Improving an antibody Fv against a CdiI immunity protein

The target is a CdiI immunity protein domain-containing protein from Chlamydiota. Its site combines strands bearing aromatic side chains with loops rich in polar and charged residues.

Target sequence: MLDNQEDNFSIFIASVPDREKCVCEIFFNRFQWAEISQEEEEIIIQFYSHPSQDYWEFSLDEALATLLKAKERFLSE

Starting antibody Fv: VH: QVQLVQSGAEVKKPGASVKVSCKAFGYTFTSYLMHWVRQAPGQGLEWVGWILPKYDVTNYAQKFQGRVTMTRDTSISTAYMELSRLRSDDTAVYYCARPELRGGNISIWGQGTMVTVSS VL: DIQMTQSPSSVSASVGDRVTIACRASESIKNSLNWYQQRPGKAPQLLIYAASKLHSGVPSRFSGSGSGTDFTLTINSLQPEDFATYYCQQFWGNPDTFGGGTKLEIK

This is the structural model for those sequences.
Amino acid sequence: MLDNQEDNFSIFIASVPDREKCVCEIFFNRFQWAEISQEEEEIIIQFYSHPSQDYWEFSLDEALATLLKAKERFLSE
Amino acid sequence: QVQLVQSGAEVKKPGASVKVSCKAFGYTFTSYLMHWVRQAPGQGLEWVGWILPKYDVTNYAQKFQGRVTMTRDTSISTAYMELSRLRSDDTAVYYCARPELRGGNISIWGQGTMVTVSS
Amino acid sequence: DIQMTQSPSSVSASVGDRVTIACRASESIKNSLNWYQQRPGKAPQLLIYAASKLHSGVPSRFSGSGSGTDFTLTINSLQPEDFATYYCQQFWGNPDTFGGGTKLEIK
Repeated sequence: MLDNQEDNFSIFIASVPDREKCVCEIFFNRFQWAEISQEEEEIIIQFYSHPSQDYWEFSLDEALATLLKAKERFLSE
Repeated sequence: QVQLVQSGAEVKKPGASVKVSCKAFGYTFTSYLMHWVRQAPGQGLEWVGWILPKYDVTNYAQKFQGRVTMTRDTSISTAYMELSRLRSDDTAVYYCARPELRGGNISIWGQGTMVTVSS
Repeated sequence: DIQMTQSPSSVSASVGDRVTIACRASESIKNSLNWYQQRPGKAPQLLIYAASKLHSGVPSRFSGSGSGTDFTLTINSLQPEDFATYYCQQFWGNPDTFGGGTKLEIK
């Protein structure tokens, strides 16, 4: 019954061409949901569109936990 | 021009392994997911898995878990799929395929690599 | 895994006919469905994405519809080059899954 293909969030710290500093990229399964960056004083988040819907659909609690974990990792890097 | 070019046909015996390569041209290899899809003779399309080349993150269909390994070499823009403990029912054309950027629509397909497994 | 069921498995038709091909998902996939055409000996080619959007260069005689679990590919006024196998594929769930295919043959 256990299936290692369950839906999940992933968090990555990366260098990207359009940012001087590293960013935090957040994926839901294979699709990028968001990017956290800080080029100036303010930390910002960009949310990307879903590849086919005009909305994303996932667990509220998991999304909130993921955003907090991603911010924490971003600040420690 | 965006293109995926795969390695040549392979003939293998049961129990062996095969490694198929897929070289990407005309785009930033690490920005796009890469799928592997196979098709047995006269049969439909079967998803094998994907790799996210930037992070070396993989996801395999349950049927292939434990037998398939997807890797890449970003310095030569090449993805690889290795299938071990081959059986006769692994005989198929294996495609690498790329979706649009952050998309779910697979628009670019390699030419396919025939892998024949026979005793 | 989300199972995709195509019907019919094959269909015979004549040039000029209108053909519909169905695809059903085992659970809602919203509109996260693609349609592919595969001619003999060739790699698949994308026709329709997001259930109803035509991929660049695809003739307007192809259309897609549906959402949730039930989807349809329609080919109006069949041309000789349309005799091929058609596959649906969902990308809502993980893993992606394909339908079993529908072979469109000349009558």

All structures and outcomes here are computed, and none has been checked by experiment. Numbering is sequential along each chain. Binder residues carry VH or VL, and residues without a chain label belong to the target.

At the start, VH L52 and VH Y55 cover F27, VH K54 pairs with E25, and VL D96 pairs with R30. The first VL loop meets S52, Q53 and E57. Each round mutates the working design, the best one so far.

Round 1 changes S to G at VH position 31, W to K at VL position 92 and P to S at VL position 95. Predicted affinity is far higher than at the start. VL K92 gives up the tryptophan's packing on H50, Q53 and E57, but the backbones of VL F91, VL G93 and VL S95 now hydrogen-bond to R30, and VL N94 bonds to N8. VH position 31 makes no lasting contact either way. Removing the proline and the bulky ring may let the loop settle around R30, though no mutation is isolated. All three enter the working design.

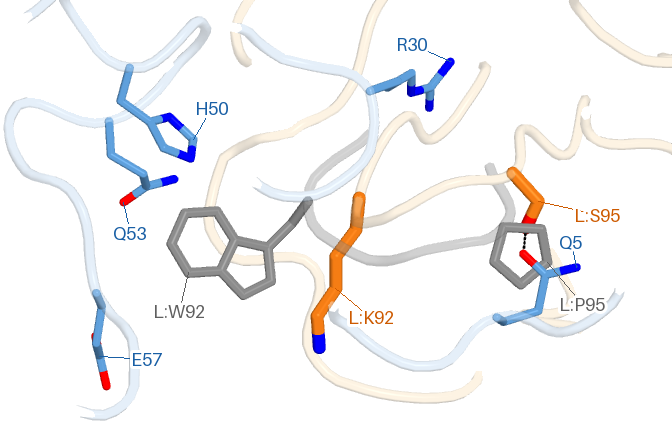
W to K at VL position 92 and P to S at VL position 95 near Q5, R30, H50, Q53 and E57, with old side chains gray, new ones orange and target residues blue. Here and below, any dashes link polar atoms that lie close in one sampled model; some don't hold up in repeat predictions, and the text doesn't count them.

Round 2 evaluates A to T at VL position 50 and G to P at VL position 93, and the computed call is strongly unfavorable. Threonine rests on S52 as alanine does. Proline loses the glycine's backbone bond to R30, and the bonds from VL S95 to R30, VL N94 to N8 and VL N31 to S52 also go. Its rigid ring probably distorts the loop. Neither mutation is kept.

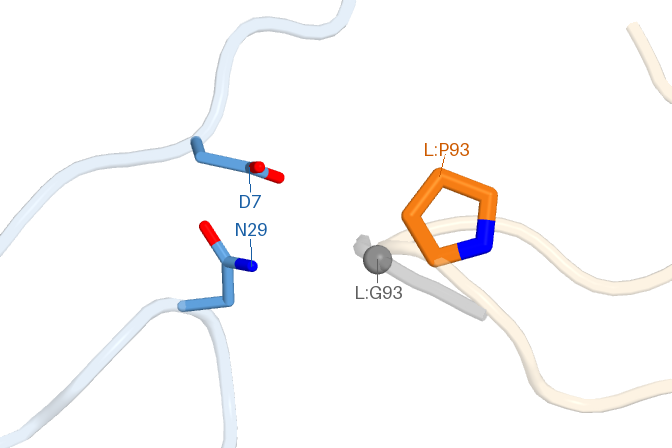
G to P at VL position 93, beside D7 and N29.

In round 3, with L to Y at VH position 33, E to G at VH position 100 and N to K at VL position 31, the binder is predicted to rank below the working design. Tyrosine adds a hydrogen bond to the R30 backbone, while lysine trades bonds to S52 for a salt bridge with D54. VH position 100 has no steady contact, but glycine may loosen its loop, since VH R102 leaves Q32. The variant is dropped.

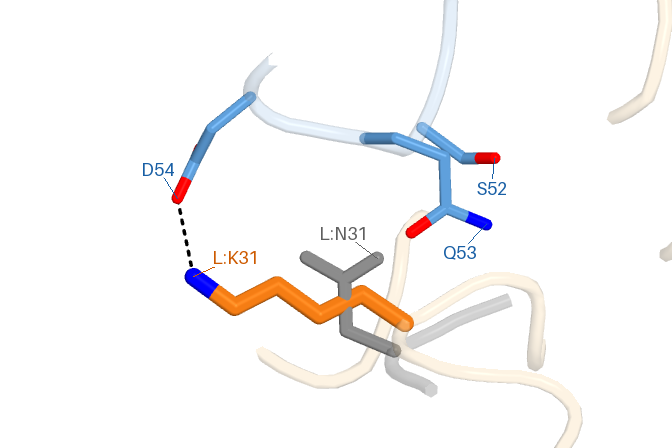
N to K at VL position 31, with S52, Q53 and D54.

Round 4 brings Y to I at VH position 55, G to W at VH position 103 and S to Y at VL position 95. The model suggests that these leave affinity far lower. The variant cannot be placed reliably, so its contacts are unknown. Isoleucine cannot supply the old tyrosine's hydrogen bond to E25, and the new rings may crowd the interface. The working design stands.

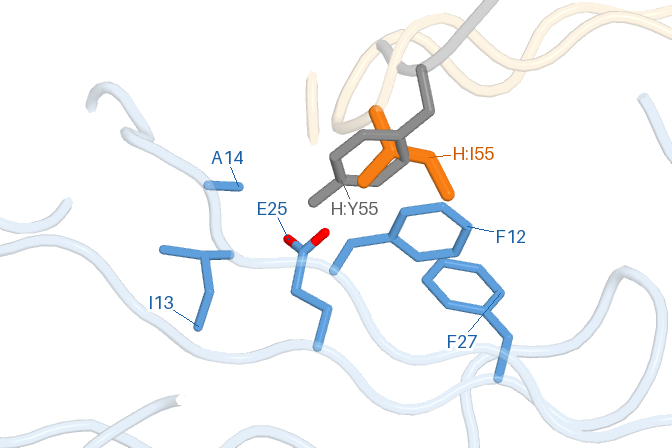
Y to I at VH position 55, near F12, A14, E25 and F27.

Round 5 makes L to F at VH position 52 and N to K at VL position 31. Basically, the pair pushes predicted binding upward. Phenylalanine lies against F27 as leucine does, while lysine loses the asparagine's hydrogen bonds and only grazes S52 and Q53. Ring-to-ring packing may suit F27 better, but the contacts do not establish the cause. Both mutations join the working design.

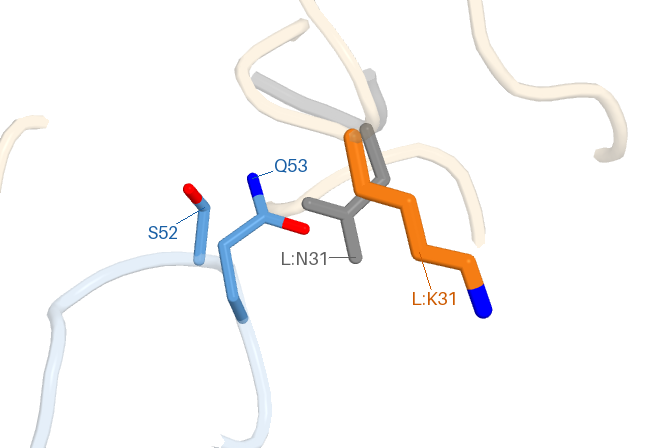
N to K at VL position 31, beside S52 and Q53.

The round 6 variant carries Y to F at VH position 55, K to N at VL position 30 and F to W at VL position 91. Its expected affinity is far lower than the working design's. No dependable binding geometry emerges. Losing the hydroxyl that bonds to E25 and the charge that pairs with E57 could contribute, as could extra bulk beside S52. None is retained.

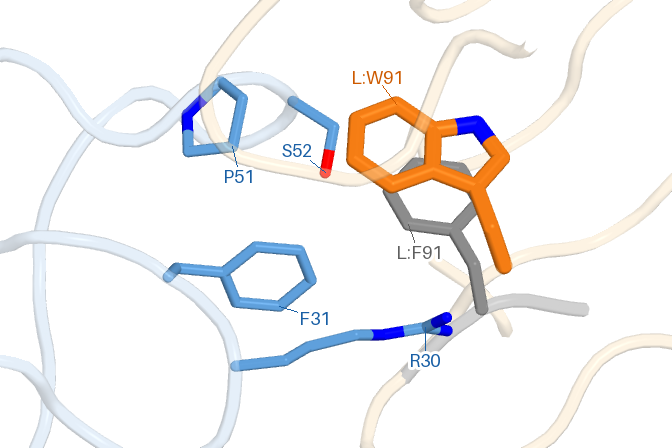
F to W at VL position 91, with R30, F31, P51 and S52.

Round 7 tests R to Y at VH position 102 and N to Y at VL position 94, and the prediction is strongly unfavorable. VH Y102 gains a hydrogen bond to Q32 but leaves Y48. VL Y94 still touches N29 but lacks the asparagine's bonds to N29 and the R30 backbone, and VL F91 loses its bond to R30. The new bond apparently cannot repay the disrupted network, and the pair is discarded.

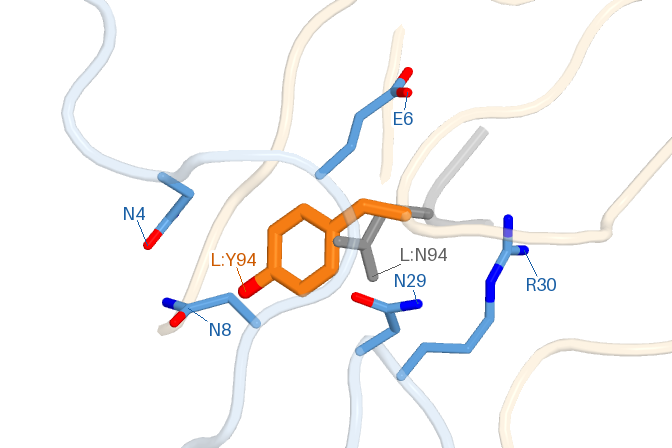
N to Y at VL position 94, near N8, N29 and R30.

In round 8, with K to L at VL position 31, F to D at VL position 91 and N to D at VL position 94, the binder is expected to rank far below the working design. Leucine gains a backbone bond to Q53. Both aspartates keep bonds to R30, but the ring's packing on S52 and the hydrogen bond to N29 disappear. Partly burying two new charges may also be costly. Nothing carries forward.

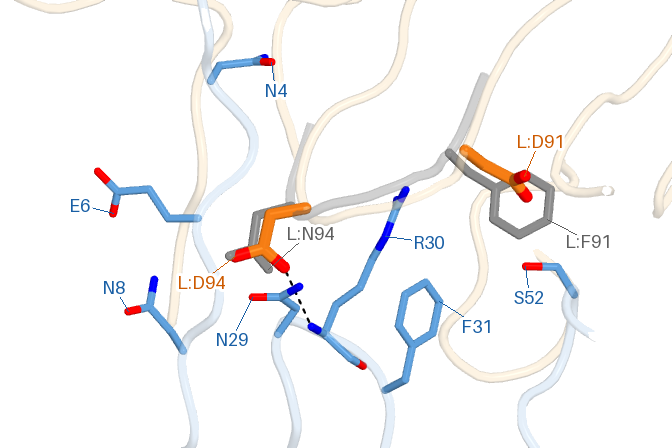
N to D at VL position 94 and F to D at VL position 91, with N29, R30, F31 and S52.

For round 9, the model suggests that R to S at VH position 102 and N to H at VL position 94 leave affinity much lower. Histidine bonds to N8 and N29 but lets go of the R30 backbone. Serine seems too short to replace arginine, whose long side chain lies across Q32 and Y48. Both are set aside.

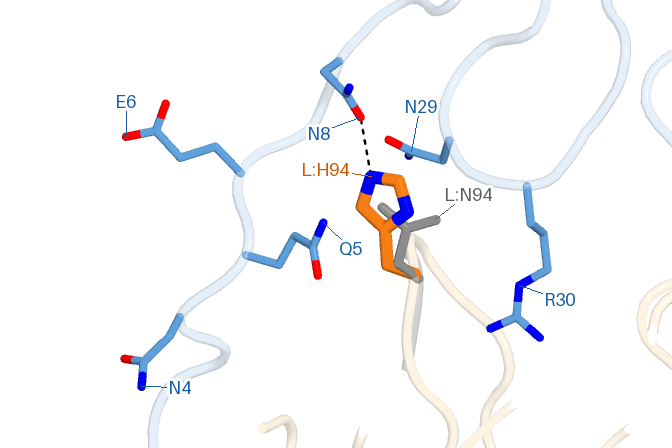
N to H at VL position 94, beside N8, N29 and R30.

Round 10 pairs K to L at VH position 54 with G to W at VH position 103, which pushes modelled binding sharply downward. Leucine forfeits the E25 salt bridge. Tryptophan touches F27, R30, F31, Q32 and P51, yet VH R102 loses Q32 and Y48, and VL F91 loses its R30 bond. The ring may win its contacts by displacing more useful ones. The working design is unchanged.

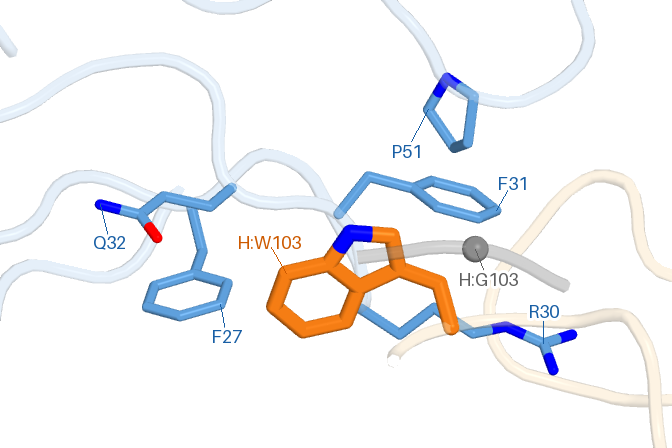
G to W at VH position 103, among F27, R30, F31, Q32 and P51.

The round 11 variant has R to I at VH position 102 and D to Y at VL position 96, and its predicted affinity is far lower. Its placement is uncertain, but the mutations remove the arginine that covers Q32 and Y48 and the charge that pairs with R30. Either loss could matter, and neither mutation stays.

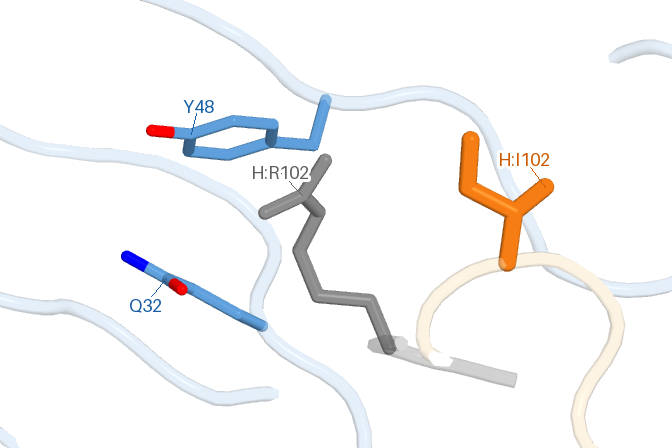
R to I at VH position 102, laid onto the earlier design's pose beside Q32 and Y48.

Round 12 evaluates G to D at VH position 103, G to Q at VH position 104 and N to S at VL position 94, and the computed verdict is strongly unfavorable. There is no trustworthy pose to inspect. The glycines skim F31 and P51, where side chains may not fit, and serine may fall short of the asparagine's partners. All three are dropped.

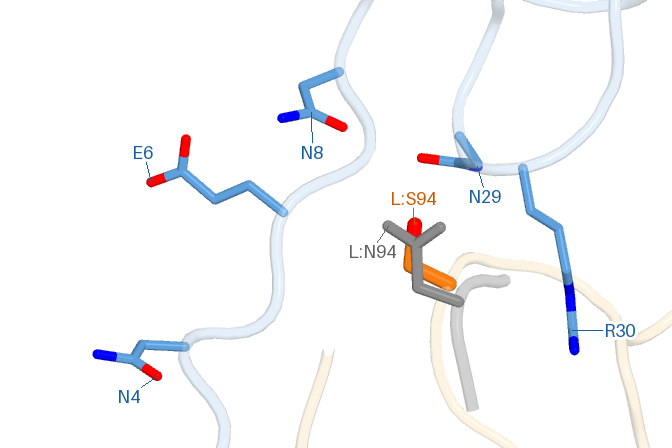
N to S at VL position 94, near N8, N29 and R30.

In round 13, with F to L at VH position 52, P to D at VH position 99 and K to N at VL position 31, the binder is predicted to rank far below the working design. Two of these undo round 5. Leucine still meets F27, but asparagine does not recover its earlier bonds, and aspartate only brushes R30. VH R102 slips from Q32 and VL S95 loses a bond to Q5, perhaps because the proline helps shape the interface. The variant is not kept.

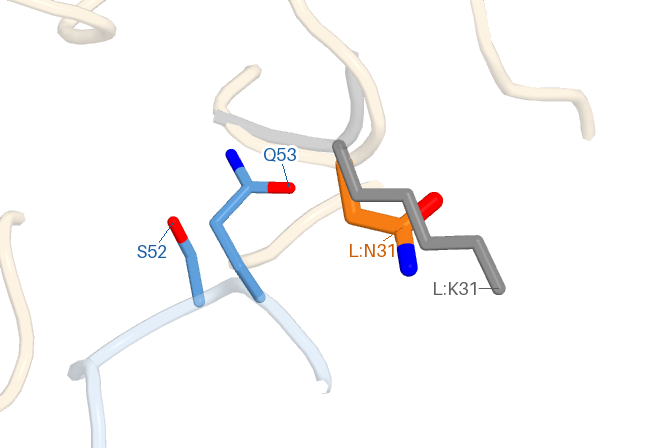
K to N at VL position 31, with S52 and Q53.

For round 14, the model suggests that K to L at VL position 30 and S to L at VL position 32 leave affinity far lower. The E57 salt bridge and the serine's hydrogen bonds to S52 and Q53 give way to simple contact with Q53. Hydrophobic side chains appear to suit this polar patch poorly, and the originals remain.

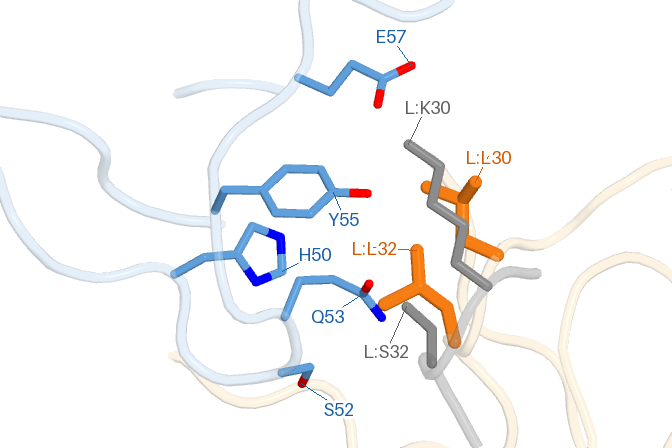
S to L at VL position 32 and K to L at VL position 30, near S52, Q53 and E57.

Round 15 combines Y to G at VH position 55 and D to Y at VL position 96. In short, predicted binding falls steeply. The model finds no convincing arrangement, plausibly because the ring over F12, A14 and F27 and the R30 salt bridge vanish together. Both mutations are discarded.

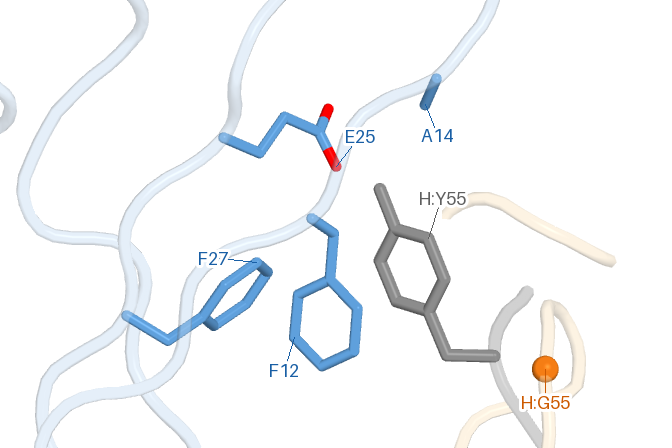
Y to G at VH position 55, laid onto the earlier design's pose with F12, A14, E25 and F27.

The round 16 variant carries L to Y at VH position 33, F to N at VH position 52 and G to N at VL position 93. Its computed affinity is far lower. Tyrosine again bonds to the R30 backbone, and VL N93 preserves the glycine's bond. However, VH N52 hardly reaches F27, and VL S95 loses Q5. Weaker hydrophobic packing is a plausible cause, though it is not isolated. The working design holds.

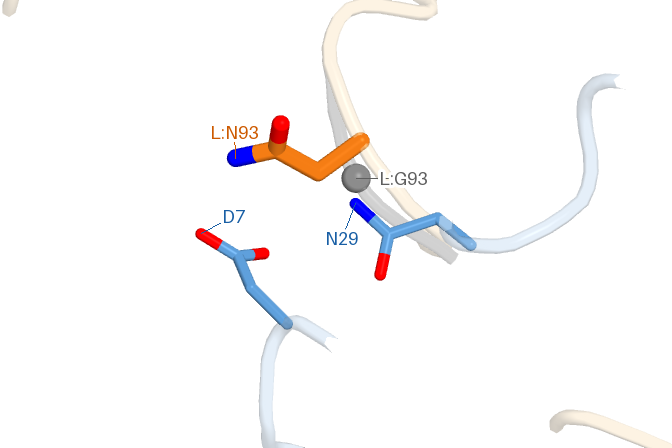
G to N at VL position 93, beside D7 and N29.

Round 17 tests Y to F at VH position 55, R to Y at VH position 102 and G to E at VH position 104, and the prediction is strongly unfavorable. Glutamate gains a salt bridge with R30, but phenylalanine loses E25 and A14, and tyrosine keeps Y48 without Q32. The losses seem to outweigh the new charge pair, and none of the three is adopted.

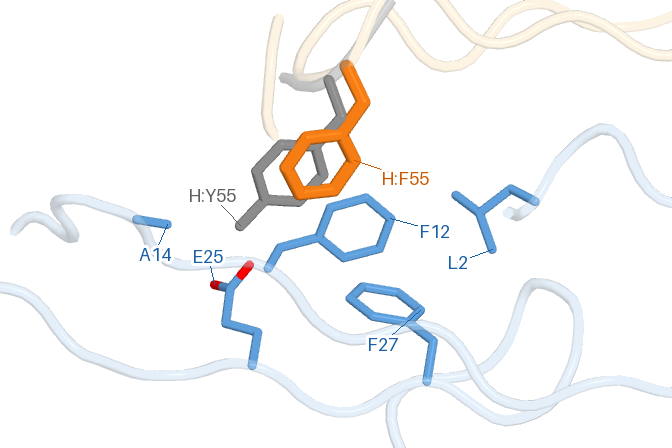
Y to F at VH position 55, with F12, A14, E25 and F27.

The best design overall comes from round 5 and carries VH G31, VH F52, VL K31, VL K92 and VL S95. It is predicted to bind far better than the start, with moderate confidence in its interface.

Final design: VH: QVQLVQSGAEVKKPGASVKVSCKAFGYTFTGYLMHWVRQAPGQGLEWVGWIFPKYDVTNYAQKFQGRVTMTRDTSISTAYMELSRLRSDDTAVYYCARPELRGGNISIWGQGTMVTVSS VL: DIQMTQSPSSVSASVGDRVTIACRASESIKKSLNWYQQRPGKAPQLLIYAASKLHSGVPSRFSGSGSGTDFTLTINSLQPEDFATYYCQQFKGNSDTFGGGTKLEIK

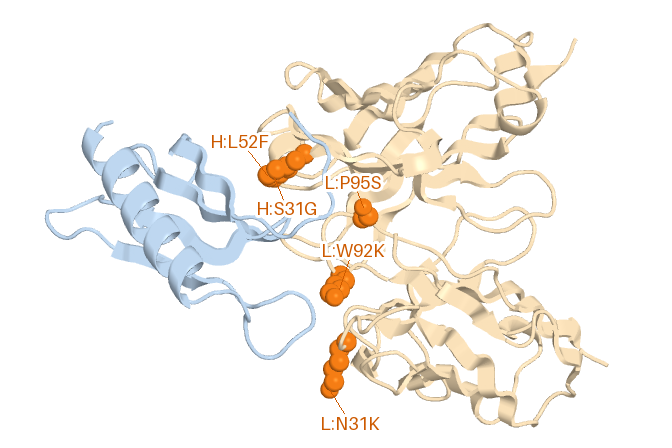
The whole final complex, with the target pale blue, the binder pale orange and side chains that differ from the start as orange spheres.

The predictions favor a binder that surrounds R30, with packing from VH L33 and VH W50, a negative charge at VL position 96, and backbone hydrogen bonds from VL F91 and VL G93. Small polar side chains at VL positions 94 and 95 extend that network to N29 and Q5. Over the strands, they favor phenylalanine at VH position 52, lysine and tyrosine at VH positions 54 and 55 for E25, and arginine at VH position 102 across Q32 and Y48. The patch of S52, Q53 and E57 is best served by a positive charge at VL position 30 and a small hydrogen-bonding residue at VL position 32.

Because the mutations come in groups, these preferences are inferences. They argue against proline at VL position 93, larger residues in place of the glycines at VH positions 103 and 104, and trading established polar bonds for extra bulk.